Biochemist: The target is a cytoplasmic protein from Bacillota.

Target sequence: MKIRDLLPIGSIVRLKDGEKRLMINGIMQSDASGDGKEYNYLGILYPEGHIGDQFQYLFNHEDIKEIVFRGYEDIERTEFLDKLTKLYEQ

Starting minibinder: SPIVVIVEVREDGIMVLVRVIILEDESLILIKVEVFYNGYVKANVFEFVDEPGDYTLEIPVEDIEVTVNVKIYREDGRLSADVDIKITPRPRHQ

The predicted pose of the binder on its target:
Amino acid sequence: MKIRDLLPIGSIVRLKDGEKRLMINGIMQSDASGDGKEYNYLGILYPEGHIGDQFQYLFNHEDIKEIVFRGYEDIERTEFLDKLTKLYEQ
Amino acid sequence: SPIVVIVEVREDGIMVLVRVIILEDESLILIKVEVFYNGYVKANVFEFVDEPGDYTLEIPVEDIEVTVNVKIYREDGRLSADVDIKITPRPRHQ
């Protein structure tokens, strides 16, 4: 998965194993296991938003079956992802 | 390469201080700080720096037990540091 191909924060998706919509509110997030593995996305329940720490979902782009809404994009986001690309990709 | 990573944990209530000292001129460095509580994400901070300096990131944490991970990335995905710290909260009651 290329960094520049990540969905924007605020995108709303459905995963292959579920019908509940999630809103993406984080990227490149490790889980607490400490194995060094990073997920593409952290999501919260849509439309509820943040209703407790236990309602967090880590997933990868390949887990998405439907992009319900693609979030906001601008030059500031593009520049942020360009910097991440330099640090994450060879 | 002279990057010095000093992670200072202050238990004065609600702050984790992550200090990174960069001694040489670098093109781009990412300081990435992740905070977890009871296995859940509390913070994921991306701080880009591109010149020598003494950088301190202040991450609010409640008076709860957290795990803090600090990674320092250089260009081309090179990882210069990967530090894990567990912060045990002070007792609230006697």

Structural biologist: All structures and binding outcomes here are computed predictions, not measurements.

Biochemist: With the starting binder as our template, what does K42L do?

Structural biologist: It scores below the template. The lysine, on binder strand 4, forms a salt bridge with target D53. Leucine hardly reaches that residue and has no charge to offer it, which probably explains the drop.

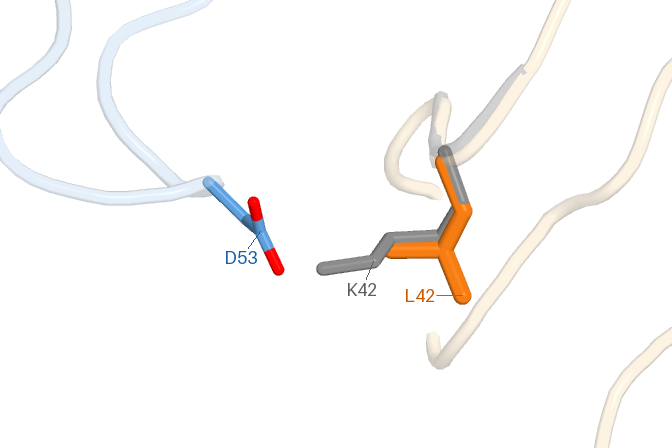
K42L beside target D53, with the old side chain gray, the new one orange and the target blue. Here and below, any dashes link polar atoms that lie close in one sampled model; a bond that most other predictions lack is treated as absent in the text.

Biochemist: What about L28Y, Y40E and V41Y together?

Structural biologist: That design is far less likely to bind, by the model. In the template, loop residue L28 rests on the target's helical K83, K86 and L87, while Y40 meets target D53 and Q54, and V41 meets target Q29 and L42. The variant has no reliable placement, so contacts cannot single out a cause.

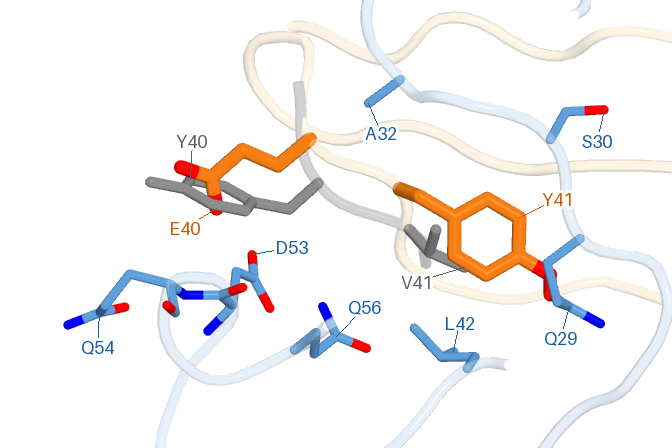
V41Y and Y40E near target Q29, L42, D53, Q54 and Q56.

Biochemist: And L28I, Y40F and V41L?

Structural biologist: They also score far below the template. Although each replacement is chemically conservative, the model cannot settle on a bound arrangement, leaving the reason open.

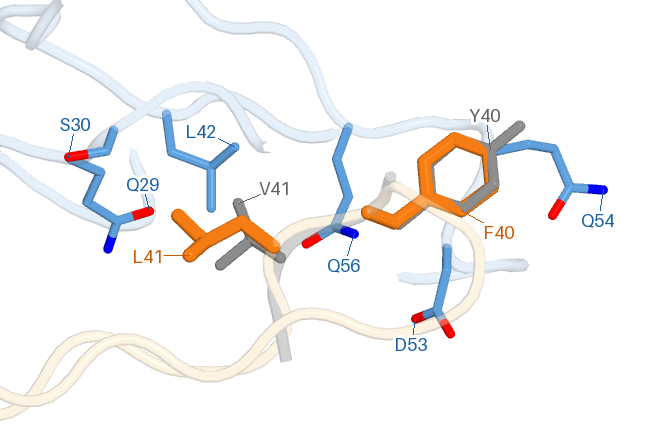
V41L and Y40F near target Q29, L42, D53, Q54 and Q56.

Biochemist: How do E34Q, F36I and Y40K fare?

Structural biologist: Far below the template. On binder strand 3, F36 covers target loop residues S30, D31 and A32, whereas isoleucine reaches only A32. Q34 loses the hydrogen bond to target Q29, and K40 still lies against target D53 and Q54. Reduced loop coverage may contribute, but no replacement is isolated.

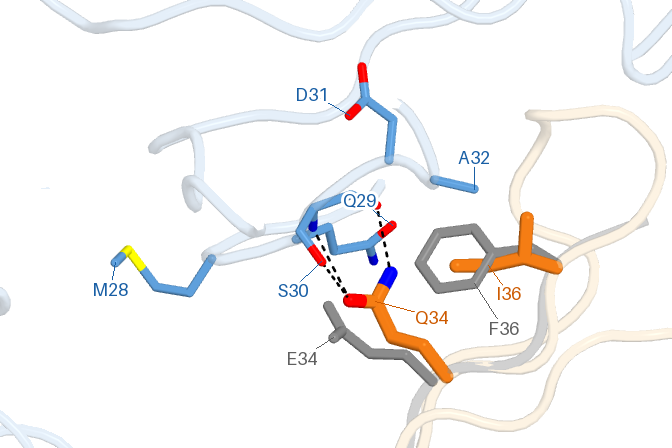
E34Q and F36I beside target Q29, S30, D31 and A32.

Biochemist: What happens with L17I?

Structural biologist: It scores about level with the template, which stays. Neither side chain at this strand 2 position makes lasting contact with the target.

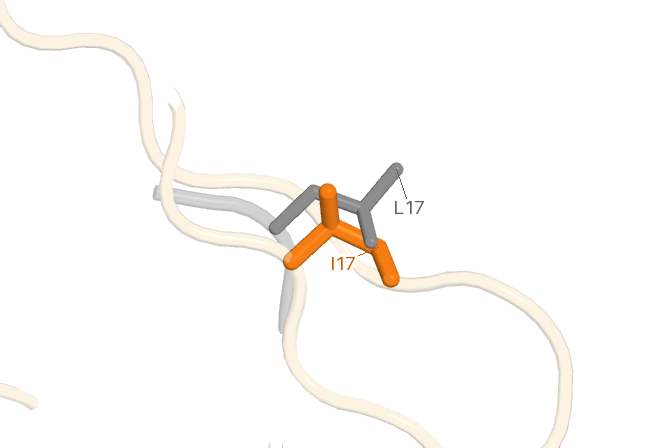
L17I, with no target residue near enough to draw.

Biochemist: And N44Y?

Structural biologist: Binding becomes much less likely, by the model. This strand 4 asparagine hydrogen-bonds to target Q29 and the backbone of target I27 and M28. Tyrosine only leans on Q29, suggesting that a small amide suits this target strand better than a bulky ring.

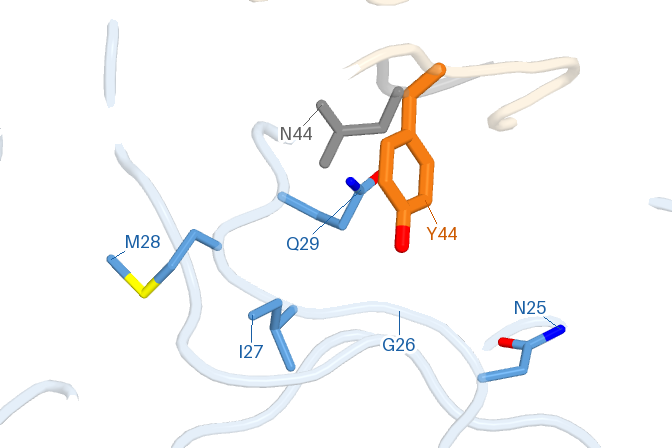
N44Y beside target I27, M28 and Q29.

Biochemist: What about F36Y, Y37W and N44D?

Structural biologist: The design scores far below the template and has no dependable pose. Aspartate lacks the hydrogen-bond donor that N44 offers the target backbone. However, changing F36 on the target loop, or Y37, which only grazes target D53, could also matter.

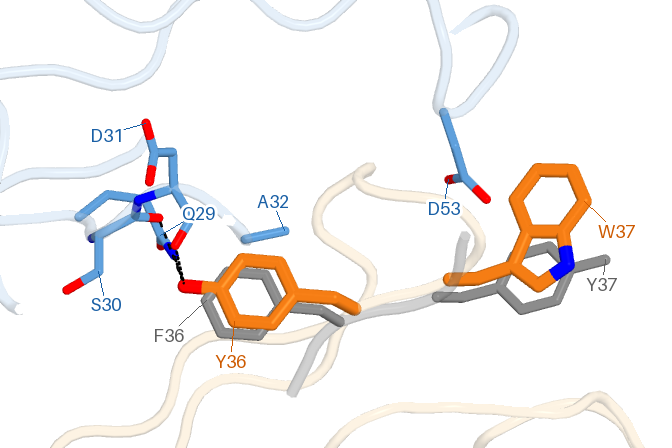
F36Y and Y37W near target S30, D31, A32 and D53.

Biochemist: How does L28V do alone?

Structural biologist: It is far less likely to bind, by the model. Valine loses leucine's packing on target K83, K86 and L87, and binder D76 loses its backbone hydrogen bond to K86. The shorter side chain seems unable to reach the helix.

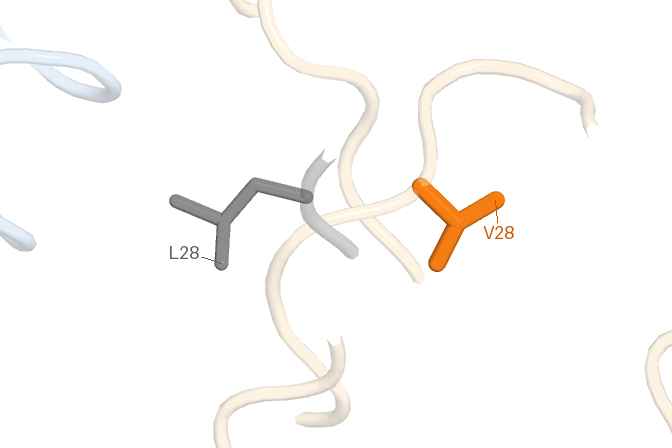
L28V, with the old binder overlaid on the new pose and no target residue near enough to draw.

Biochemist: What of E34Q, V41P and D84W?

Structural biologist: This design scores above the template and replaces it. Q34 keeps the hydrogen bonds to target Q29 and S30 while removing a negative charge near target E38. P41 retains valine's contacts and adds packing on target Q56. On strand 7, W84 reaches target S30 and A32, where aspartate had no stable contact. Any of these could help.

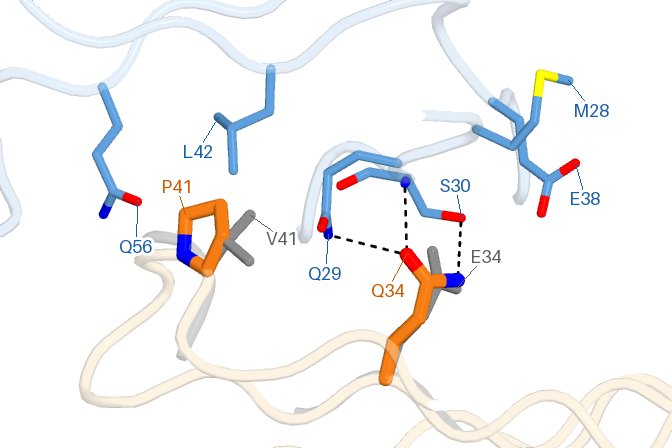
E34Q and V41P among target Q29, S30, E38, L42 and Q56.

Biochemist: On that template, what do L30F, K71E and E75D do?

Structural biologist: They make binding much less likely, by the model. K71, on strand 6, lies against target E38, so glutamate brings like charges together, and binder Y73 loses its hydrogen bond to E38. F30 still meets target L87, and D75 gains a backbone hydrogen bond with target Q90. Repulsion is plausible, though not isolated.

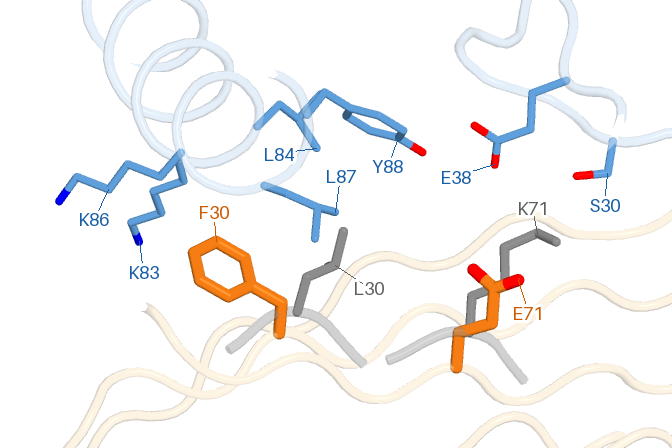
L30F and K71E near target E38, L87 and Y88.

Biochemist: What about reverting with P41V?

Structural biologist: That scores below the template. Valine keeps the backbone hydrogen bond to target Q56 and the contact with target L42, but loses packing on Q29 and Q56. Proline itself therefore contributes to the prediction, perhaps through its compact, rigid ring.

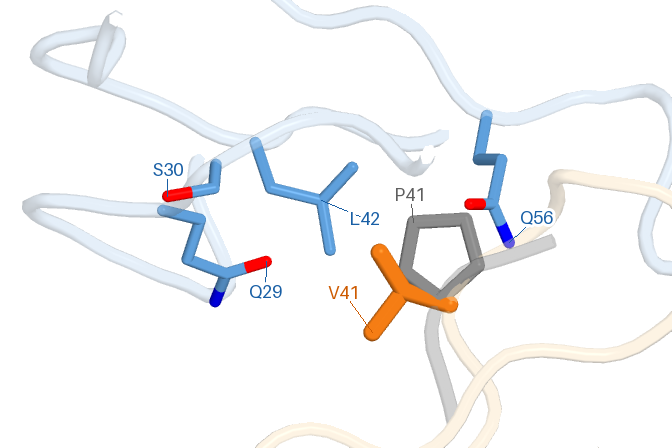
P41V beside target Q29, L42 and Q56.

Biochemist: And I29R, P41F and R74H?

Structural biologist: Together they land far below the template. F41 loses proline's packing on target Q56, while binder positions 29 and 74 remain at the fringe of the interface. Binder L28 also slips off target K86 and L87, so the damage may be spread across sites.

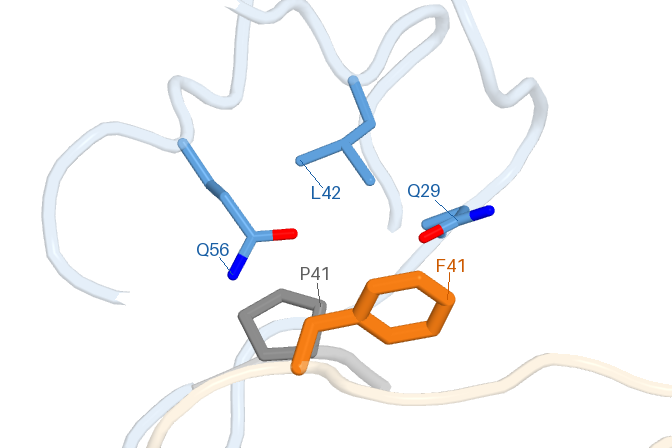
P41F beside target Q29, L42 and Q56.

Biochemist: What does Q34I do?

Structural biologist: By the model, it is less likely to bind. Glutamine hydrogen-bonds to target Q29 and S30, whereas isoleucine merely brushes them. This spot appears to favor a polar side chain.

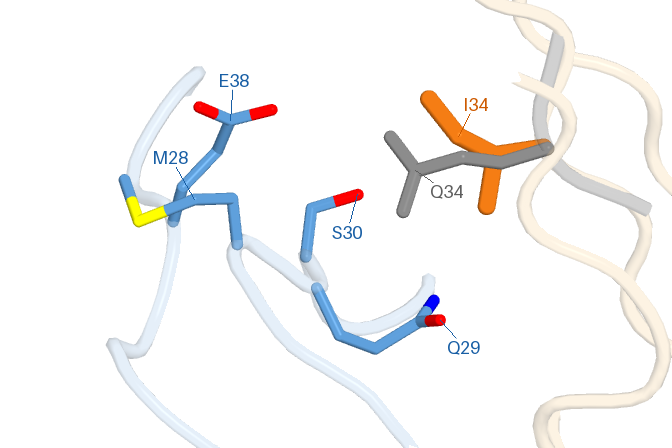
Q34I beside target Q29 and S30.

Biochemist: How about F48Y?

Structural biologist: It scores far below the template. F48, on strand 4, nestles against target F80, K83, L84 and L87. Tyrosine loses the L84 contact, and its hydroxyl is probably poorly accommodated on this largely hydrophobic helix face.

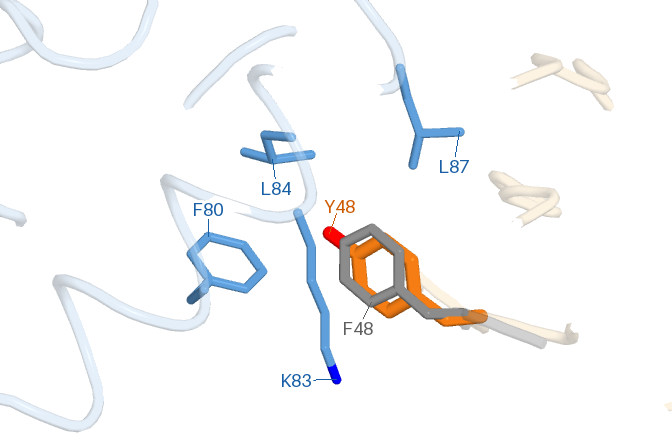
F48Y against target F80, K83, L84 and L87.

Biochemist: And F48L?

Structural biologist: This too is far less likely to bind, by the model. Leucine keeps target F80 and K83 but misses L84 and L87. The patch seems to need both phenylalanine's reach and its nonpolar character.

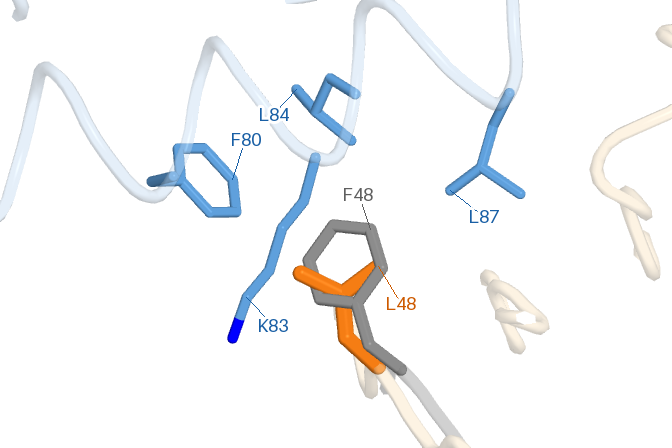
F48L against target F80, K83, L84 and L87.

Biochemist: What happens with L28D?

Structural biologist: The design scores below the template. Aspartate trades leucine's helix packing for a salt bridge with target K86, and binder D76 and G77 lose their backbone hydrogen bonds to the helix. The charge pair apparently compensates only partly.

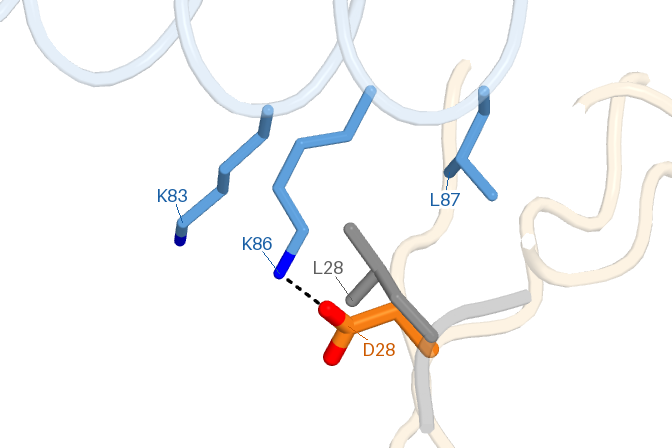
L28D beside target K83, K86 and L87.

Biochemist: What about L30M, Y73K and R74A?

Structural biologist: Binding is less likely, by the model. M30 extends leucine's contact with target L87 to Y88. K73 still packs on both, but lacks tyrosine's hydrogen bond to target E38, and position 74 stays peripheral. The backbone bonds from binder D76 and G77 also disappear, with no single replacement clearly responsible.

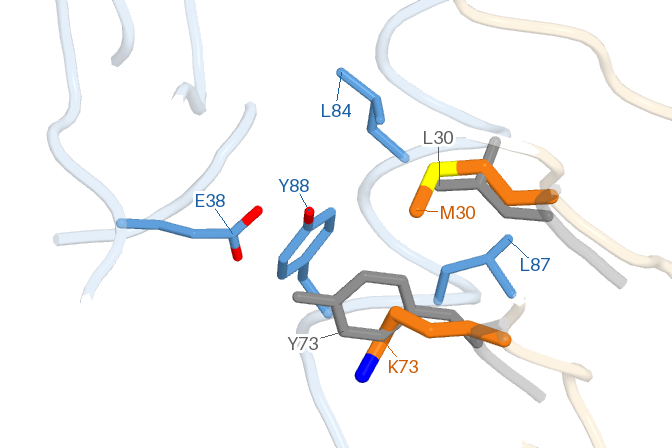
Y73K and L30M near target E38, L87 and Y88.

Biochemist: How does D76G fare?

Structural biologist: It scores above the template and is carried forward. This loop position gives up its backbone hydrogen bond to target K86, and the binder shifts. Binder R10 now hydrogen-bonds to the backbone of target A32, binder M15 packs on A32, and binder R19 bonds to the backbone of target G36. Glycine's flexibility may allow the new seating.

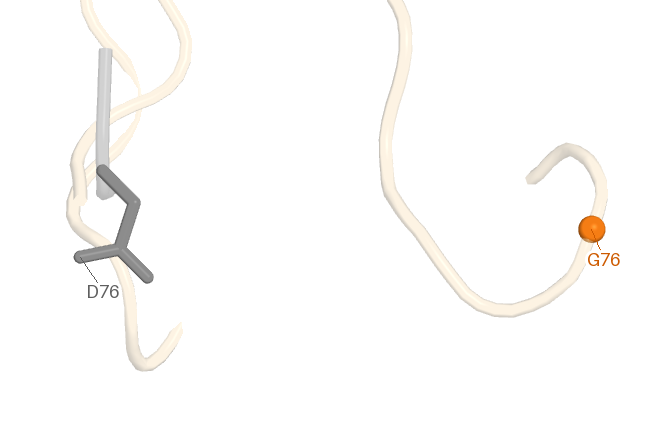
D76G, with the old binder overlaid on the new pose and no target residue near enough to draw.

Biochemist: And R19E, L28Y and F36L?

Structural biologist: The design scores about the same, so the template stays. E19 turns a salt bridge with target E38 into a like-charge pairing, L36 loses target S30, and Y28 preserves leucine's helix contacts. Gains elsewhere, including a hydrogen bond from binder Q34 to target Q29, may offset the losses.

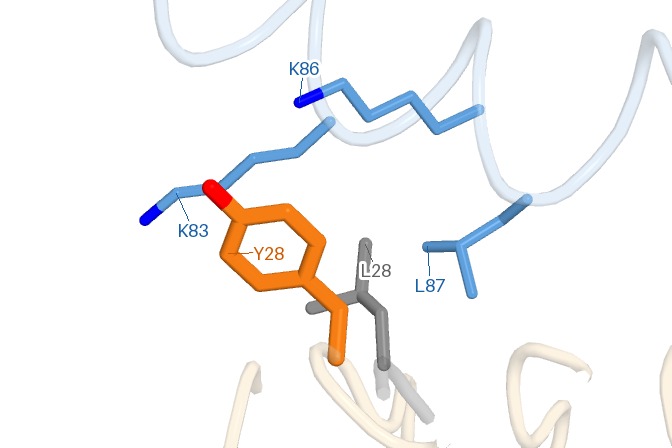
L28Y beside target K83, K86 and L87.

Biochemist: Which design is best overall?

Structural biologist: The one carrying E34Q, V41P, D76G and D84W. By the model, it is far more likely to bind than the starting binder, and its interface is confidently predicted.

Final sequence: SPIVVIVEVREDGIMVLVRVIILEDESLILIKVQVFYNGYPKANVFEFVDEPGDYTLEIPVEDIEVTVNVKIYREGGRLSADVWIKITPRPRHQ

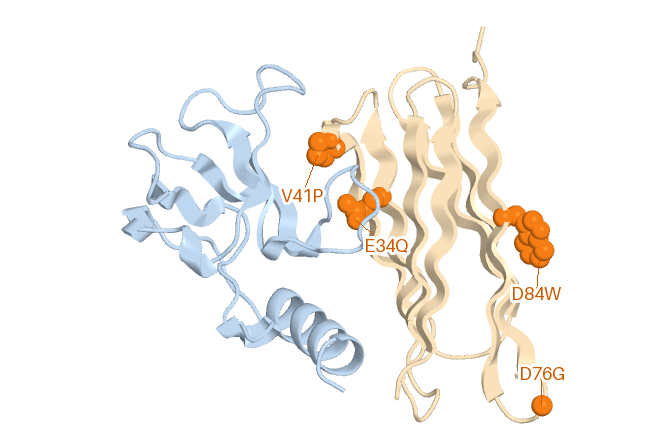
The final complex, with the target pale blue, the binder pale orange and side chains that differ from the start as orange spheres.

Biochemist: So what does this target want from a binder?

Structural biologist: The predictions favor hydrophobic cover for the target helix around F80, L84 and L87, supplied by binder L28, L30, F46 and F48. Position 48 prefers phenylalanine to tyrosine or leucine, and position 28 seems to need enough nonpolar reach to meet the helix.

Along target I27 to S30, they favor hydrogen-bonding amides at binder positions 34 and 44 over the bulky or nonpolar alternatives tried. Proline suits position 41, against target L42 and Q56. Glycine at 76 favors a pose with added contacts to the target loop around A32.

Positive side chains complement the target's acids, with binder K42 facing D53, and binder R19 and K32 facing E38, although R19 can be lost alongside other replacements at no clear cost. The predictions argue against removing the charge at 42 or shortening 28 to valine or aspartate and, less certainly, against placing an acid at 71.